# Designing a minibinder against a Microbacterium MarR family regulator

The target was a MarR family winged helix-turn-helix transcriptional regulator from Microbacterium sp.

Target sequence: MPQSRGAPEPLAGEVDLVIGGWRHELPDVDFSPLEVFSRLRRLAAALQTERARSFERAGLETGEFEILSSLCVAPHGTSTPSELSALTRTPSATMANRAERLEQRGYVKRRWNPDDTRSRIVRITPEGRQAAERGMRELVAAETRMLGALSAEQRAQLVELLRVLGAEPEARKAHETTRSR

Starting binder: DAELEAEVEALIAGMTDEERYAMYRAAHKLYFKRVADGDTSLSPAEFRIVRAKYRVLARWLEENHPGLLQL

This is the structural model for those sequences.
Amino acid sequence: MPQSRGAPEPLAGEVDLVIGGWRHELPDVDFSPLEVFSRLRRLAAALQTERARSFERAGLETGEFEILSSLCVAPHGTSTPSELSALTRTPSATMANRAERLEQRGYVKRRWNPDDTRSRIVRITPEGRQAAERGMRELVAAETRMLGALSAEQRAQLVELLRVLGAEPEARKAHETTRSR
Amino acid sequence: DAELEAEVEALIAGMTDEERYAMYRAAHKLYFKRVADGDTSLSPAEFRIVRAKYRVLARWLEENHPGLLQL
Repeated sequence: MPQSRGAPEPLAGEVDLVIGGWRHELPDVDFSPLEVFSRLRRLAAALQTERARSFERAGLETGEFEILSSLCVAPHGTSTPSELSALTRTPSATMANRAERLEQRGYVKRRWNPDDTRSRIVRITPEGRQAAERGMRELVAAETRMLGALSAEQRAQLVELLRVLGAEPEARKAHETTRSR
Repeated sequence: DAELEAEVEALIAGMTDEERYAMYRAAHKLYFKRVADGDTSLSPAEFRIVRAKYRVLARWLEENHPGLLQL
């Protein structure tokens, strides 16, 4: 059974049900693209939920982990709210609130930039780095479990297929639209 | 300094994005060693160049690779 109708688990059958209905309405249309992207969309939503749970086990909200993770990979654990906003696609007001909360938790320190008094320098603390490392370990463990049905070869094939799909230079033309702040 | 930033813009125009990102990270490191850590190993002239590189490349990154660090 190739993309067999007889193989799906009860919850996995939702895509087949919806596409089956449309094949009845439009019998001449090839719906194979929707078989891929409908499943990818559902998987992405499930992934987002599991990631939030992973960060929660490390004592972090998703937005907190994103900031701490970005600082962990920054040279010297240092950045600015403007860079963090751009690098995480977080609005400026939201970033300011999150950085203040992280500082109250002892995970970052903020100070004025002596070279630009209109901006702040944000630096991760040792406690913040430890929290981000716990969050990353939880994330990797959870995503490893989600991949549990795939062999190592299948995981490598999936990575390569996703690289091919993502190769389109979306950033170039999509950039003409105004970026959110 | 506007002239230094213009020179940096011209310099990076012929680079790949990978090369620009590597230069961004190097400039970022040196810039914050000075302004966050007080490291004075760079002369004033050297620091002006680092600052120009950092500012130009940070702007380039924001404009061309928003969301780069999202997992």

All structures and changes in binding described here came from computation, not from measurement.

## Candidate 1: K29S

Next to the starting design, the K29S variant was predicted to bind better. In the binder's second helix, K29 had rested against the target's loop residues P75 and H76. Serine kept the P75 contact and hydrogen-bonded to H76, so a short polar side chain probably suited this loop better than a long, charged one. Elsewhere, binder E62 and Q70 gained hydrogen bonds to target S82 and R89, respectively. This became the running best.

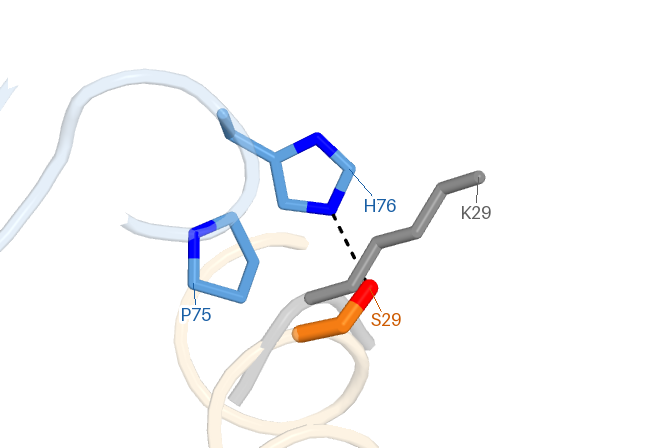
K29S beside target P75 and H76, with the old side chain in gray, the new one in orange and target residues in blue. Throughout, dashed lines are the polar contacts of just the one model drawn; some don't hold up in repeat predictions, and the text doesn't count them.

## Candidate 2: D37Q and P66W

The thing to know about D37Q with P66W is that the pair left predicted binding about where it was. Glutamine in the second helix gave up the salt bridge to target R123. In the binder's C-terminal loop, tryptophan still touched target R89 but lost proline's backbone hydrogen bond to it. Neither bond appeared essential, and neither replacement was kept.

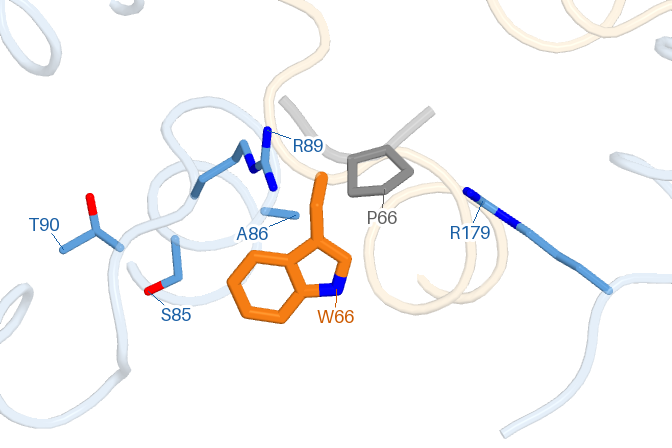
P66W with target S85, A86, R89, T90 and R179.

## Candidate 3: S29F and Y31Q

For S29F with Y31Q, predicted affinity declined from the running best. Phenylalanine lay against target P75 and H76 but could not make serine's hydrogen bond. Further along the helix, Y31 had hydrogen-bonded to target N113 and D115 while leaning on D115; glutamine retained only the D115 bond. Either loss could have mattered, and both replacements were dropped.

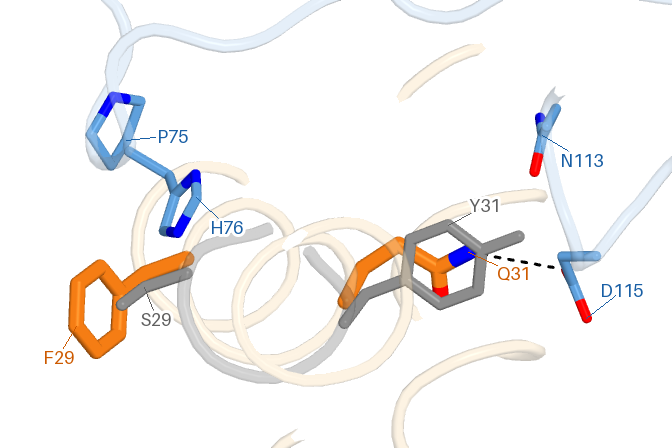
S29F and Y31Q with target P75, H76, N113 and D115.

## Candidate 4: V35Y

Next to the running best, the V35Y variant bound worse in the model. Valine in the second helix had nestled against target P114 and D115. Tyrosine kept P114, reached target I121 and hydrogen-bonded to D115, but binder R55 lost its salt bridge to D115 and binder A36 lost contact with I121. The larger ring apparently made its contacts at its neighbors' expense, so valine stayed.

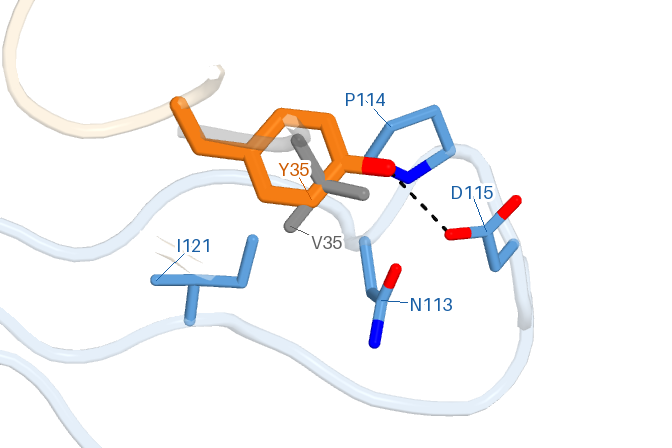
V35Y with target N113, P114, D115 and I121.

## Candidate 5: P66S

P66S left the predicted interaction essentially alone. Serine preserved the backbone hydrogen bond to target R89 while giving up proline's packing against it. Together with the earlier tryptophan, this suggested a tolerant loop position. The running best kept proline.

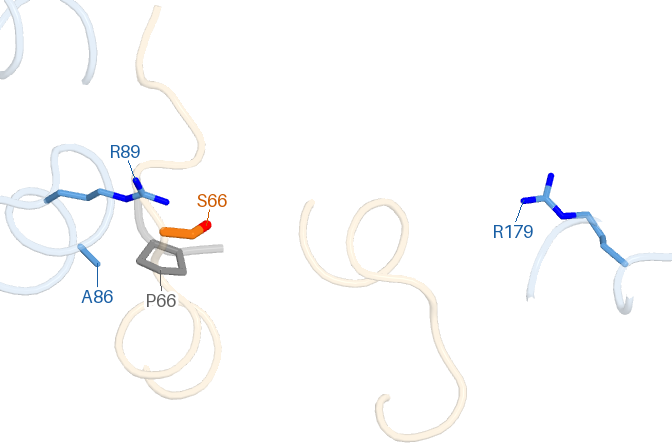
P66S with target A86, R89 and R179.

## Candidate 6: H28S and L69G

With H28S and L69G, computed affinity improved on the running best. H28, in the second helix, had touched target P75 and hydrogen-bonded to E83 and the T78 backbone, whereas serine only grazed P75. In the C-terminal loop, glycine shed leucine's contacts with target S70, V73 and L87 but kept the backbone hydrogen bond to L87.

Those losses do not explain a gain, although binder F32, V35 and E62 did find new contacts with target S79, I121 and S82, respectively. Both replacements were carried forward.

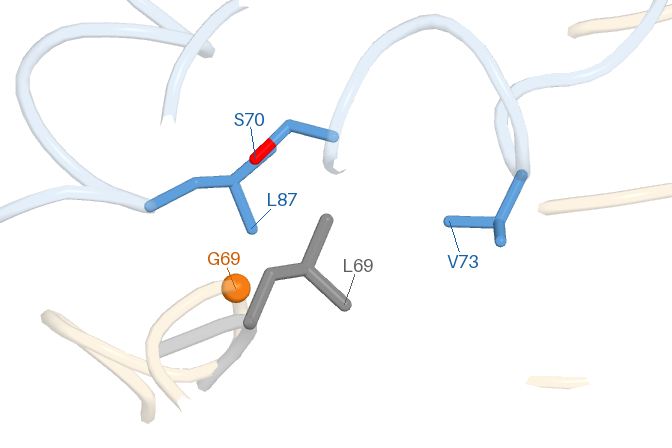
L69G with target S70, V73 and L87.

## Candidate 7: S28H and A58R

Next to the running best, the variant with S28H and A58R was expected to bind about equally well. Histidine recovered its contacts with target P75, T78 and E83. Arginine, in the third helix, only brushed target T80 and E83, while binder E62 lost its hold on target S82. This hinted that removing histidine had not driven the previous gain, though A58R clouded the comparison. Neither was adopted.

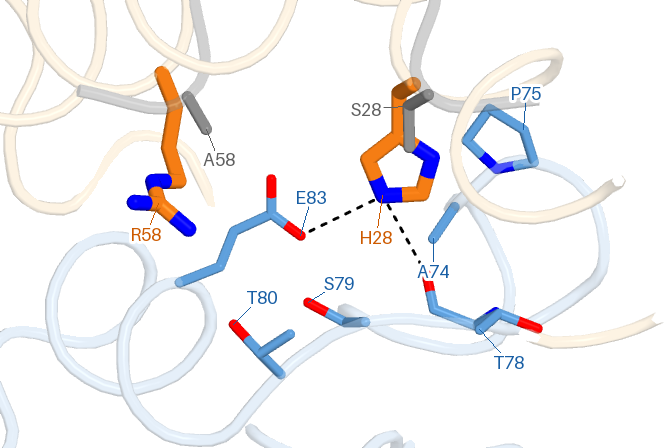
S28H and A58R with target A74, P75, T78, S79, T80 and E83.

## Candidate 8: R51F, R55Q, L61S and L68H

Together, R51F, R55Q, L61S and L68H greatly weakened the predicted interaction. The binder could not be placed reliably on the target, so the new contacts were unknown. Both arginines, in the third helix, had formed salt bridges with target D115, while L68 had rested on target L87 and L61 had grazed it. Removing charge pairing and hydrophobic contact at once was a plausible cause, but no single replacement could be blamed. All were discarded.

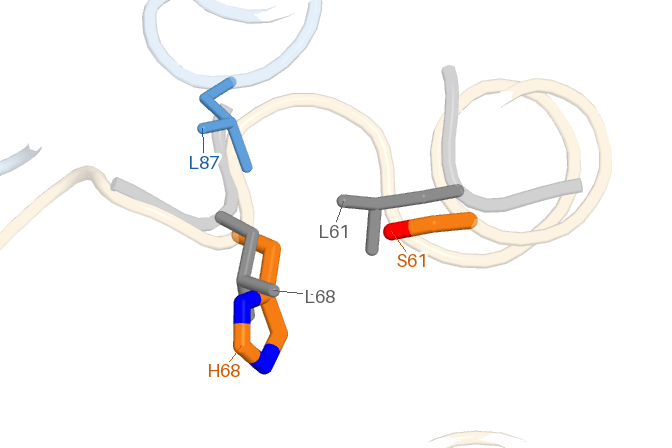
L68H and L61S with target L87.

## Candidate 9: R51W

For binder R51W, predicted affinity fell far below the running best. Tryptophan lay against target D115 but offered no positive charge to pair with it. The neighboring salt bridge from binder R55 disappeared too, as did the contact between binder V35 and target P114. This single replacement suggested that R51 anchored the whole patch, and arginine was retained.

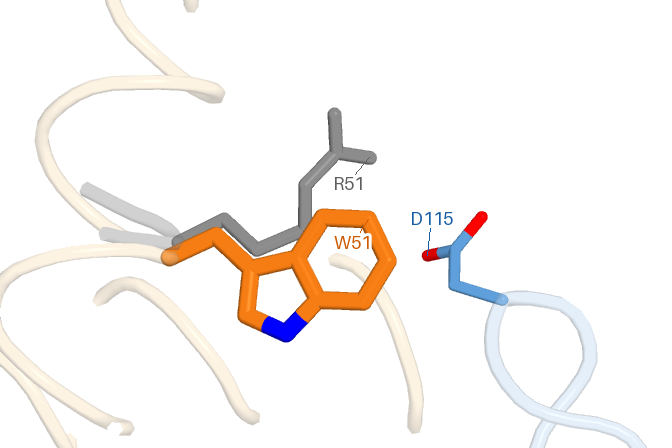
Binder R51W with target D115.

## Candidate 10: E62V

Next to the running best, the E62V variant bound about as well in the prediction. Glutamate in the third helix had hydrogen-bonded to target S82 and touched A86, but also sat near the like-charged target E83. Valine kept only the A86 contact. Losing a hydrogen bond and relieving repulsion may have cancelled out. E62 stayed.

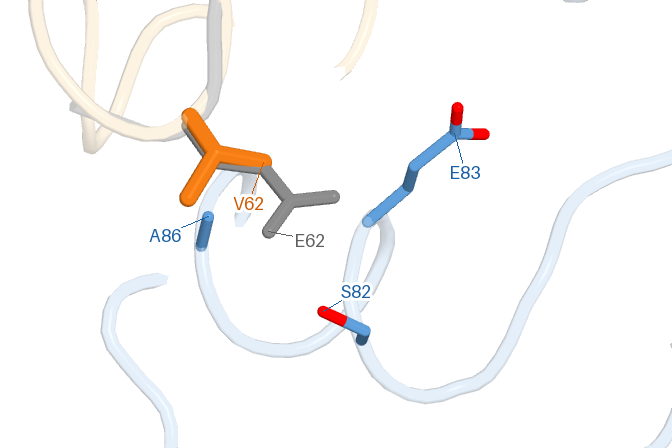
E62V with target S82, E83 and A86.

## Candidate 11: S28K, F32M, K33A and H65M

The thing to know about S28K, F32M, K33A and H65M is that together they strengthened the modelled interaction. Lysine at 28 reached much further than serine, lying along target P75, hydrogen-bonding to S79 and the T78 backbone, and forming a salt bridge with E83. Methionine at 32 kept phenylalanine's contacts with target T78 and I121 but released S79 and T80.

Alanine at 33 largely withdrew from target H76, to which binder S29 gained a backbone hydrogen bond. Loop residue M65 only skimmed target A86. Lysine's charge pairing was an attractive explanation, but it was never tested alone. The whole set entered the running best.

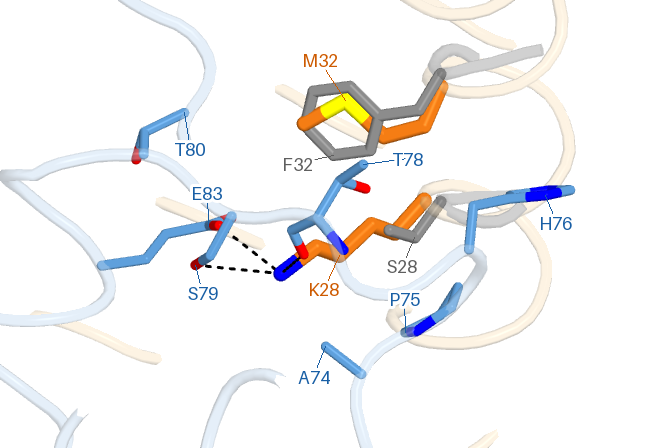
F32M and S28K with target A74, P75, H76, T78, S79, T80 and E83.

## Candidate 12: M32L

With M32L, expected affinity declined from the running best. Methionine had spanned target T78 and I121, whereas leucine touched H76 and T78. Binder V35 and A36 also lost I121. The branched side chain probably fitted this hydrophobic cluster less well than flexible methionine, which was kept.

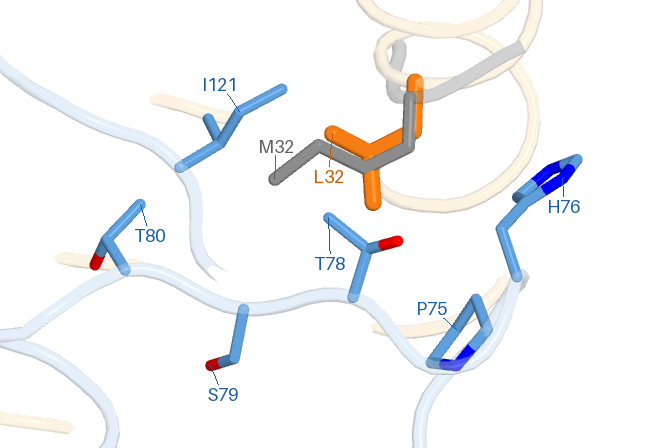
M32L with target P75, H76, T78, S79, T80 and I121.

## Candidate 13: A33G and R51Y

Next to the running best, the variant with binder A33G and R51Y was predicted to bind far worse. Glycine, like alanine, hardly met target H76, though it may have loosened the helix. Tyrosine touched target D115 and hydrogen-bonded to its backbone, yet the salt bridges from binder positions 51 and 55 both vanished. The resemblance to R51W made the lost charge the likelier cause. Neither replacement was kept.

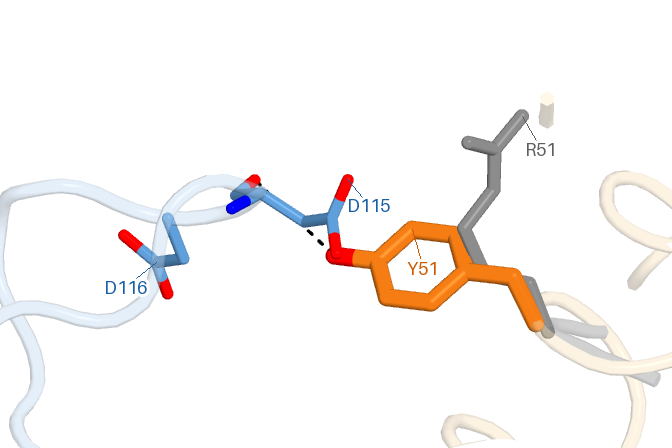
Binder R51Y with target D115 and D116.

## Candidate 14: A36Q

A36Q weakened the computed interaction. Glutamine in the second helix touched target I121, as alanine had, but added no hydrogen bond, and binder V35 lost its own I121 contact. A longer side chain may have crowded the cluster. Alanine remained.

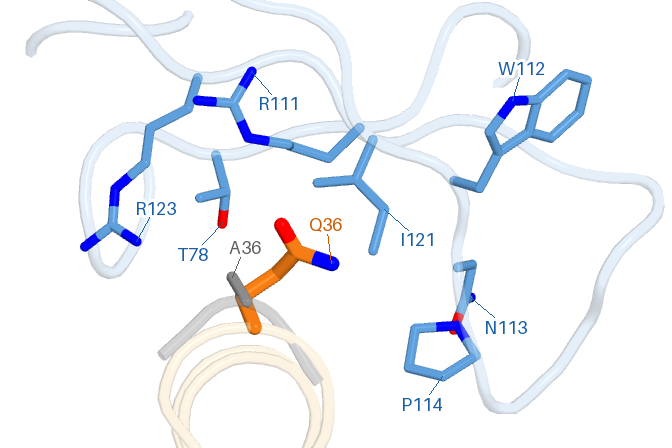
A36Q with target T78, R111, W112, N113, P114, I121 and R123.

## Candidate 15: R20M, A36L, D37G and E62L

For R20M, A36L, D37G and E62L combined, predicted affinity dropped below the running best. Position 20, in the second helix, had no lasting target contact before or after. Leucine at 36 reached target I121 and R123, but binder V35 again lost I121. Glycine at 37 abandoned the R123 salt bridge, and leucine at 62 touched target S82 without hydrogen-bonding to it.

Earlier replacements at 37 and 62 had been tolerated, so bulk at 36 was a reasonable, unproven suspect. The set was dropped.

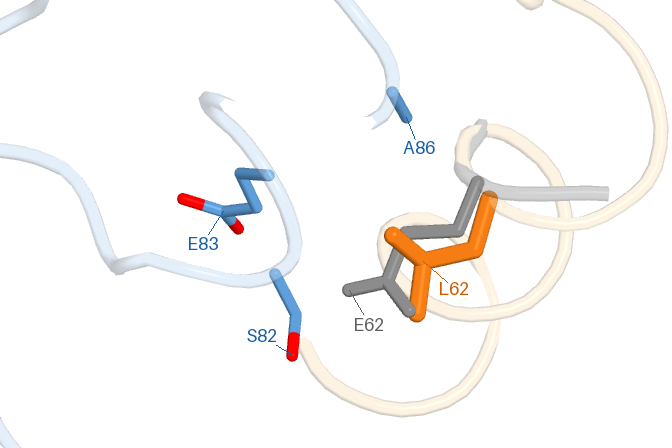
E62L with target S82, E83 and A86.

## Candidate 16: E18R, K28G, M32F and A58Q

Next to the running best, the variant with E18R, K28G, M32F and A58Q bound worse in the model. Position 18, in the second helix, stayed clear of the target. Glycine at 28 erased lysine's bonds to target T78, S79 and E83, and binder R25 and S29 slipped off target P75. Phenylalanine at 32 touched target H76, T78 and I121, while glutamine at 58 hydrogen-bonded to target T80. These contacts apparently did not offset the losses, though the individual effects were unresolved. None was retained.

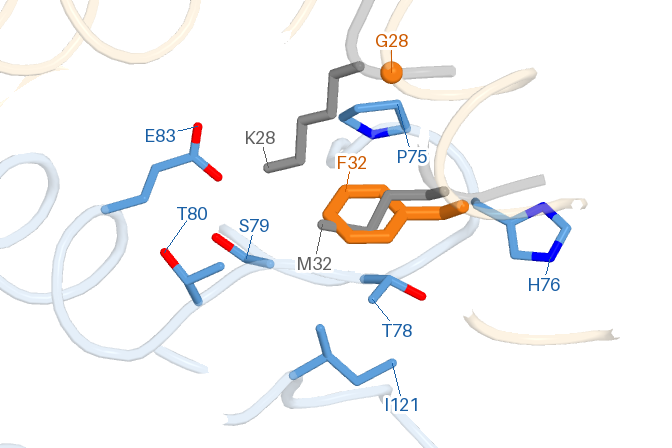
M32F and K28G with target P75, H76, T78, S79, T80, E83 and I121.

## What the target wanted from a binder

The best design was candidate 11, which differed from the start by H28K, K29S, F32M, K33A, H65M and L69G. It was predicted to bind far better than the starting design, with a confidently modelled interface.

Final binder: DAELEAEVEALIAGMTDEERYAMYRAAKSLYMARVADGDTSLSPAEFRIVRAKYRVLARWLEENMPGLGQL

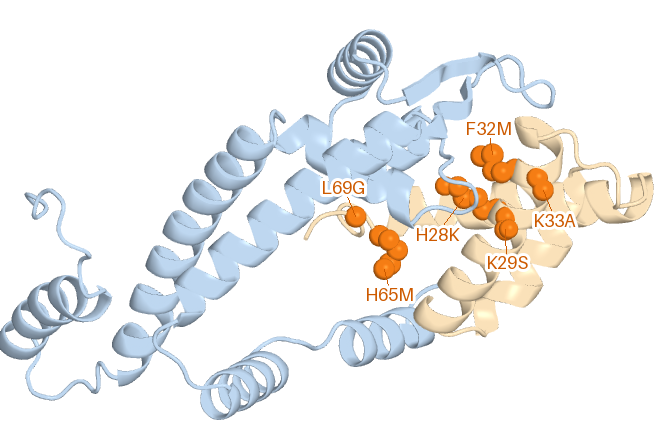
The final complex, with the target in pale blue, the binder in pale orange and side chains that differ from the start as orange spheres.

Most clearly, the predictions favored arginine at binder position 51, pairing with target D115 alongside binder R55 and Y31. Every candidate with an aromatic residue at 51 fared far worse.

Around target I121, they favored a flexible hydrophobic methionine at binder 32 and small side chains at 35 and 36. Leucine at 32 and extra bulk at 35 or 36 were best avoided. Along the target's P75 to S79 loop, they favored a small hydrogen-bonding serine at binder 29 and, less certainly, a lysine at 28 long enough to reach target E83.

Binder Y24 and Y54 also bonded to target E83, R25 to the V73 backbone, and the C-terminal loop gripped target A86 to R89 largely through backbone hydrogen bonds, with glycine sufficing at 69. Most of those positions went untested, while binder 37, 62 and 66 tolerated some change. Overall, the predictions favored preserving the charge pairing at target D115 and the fit around target I121 over adding larger side chains for extra contact.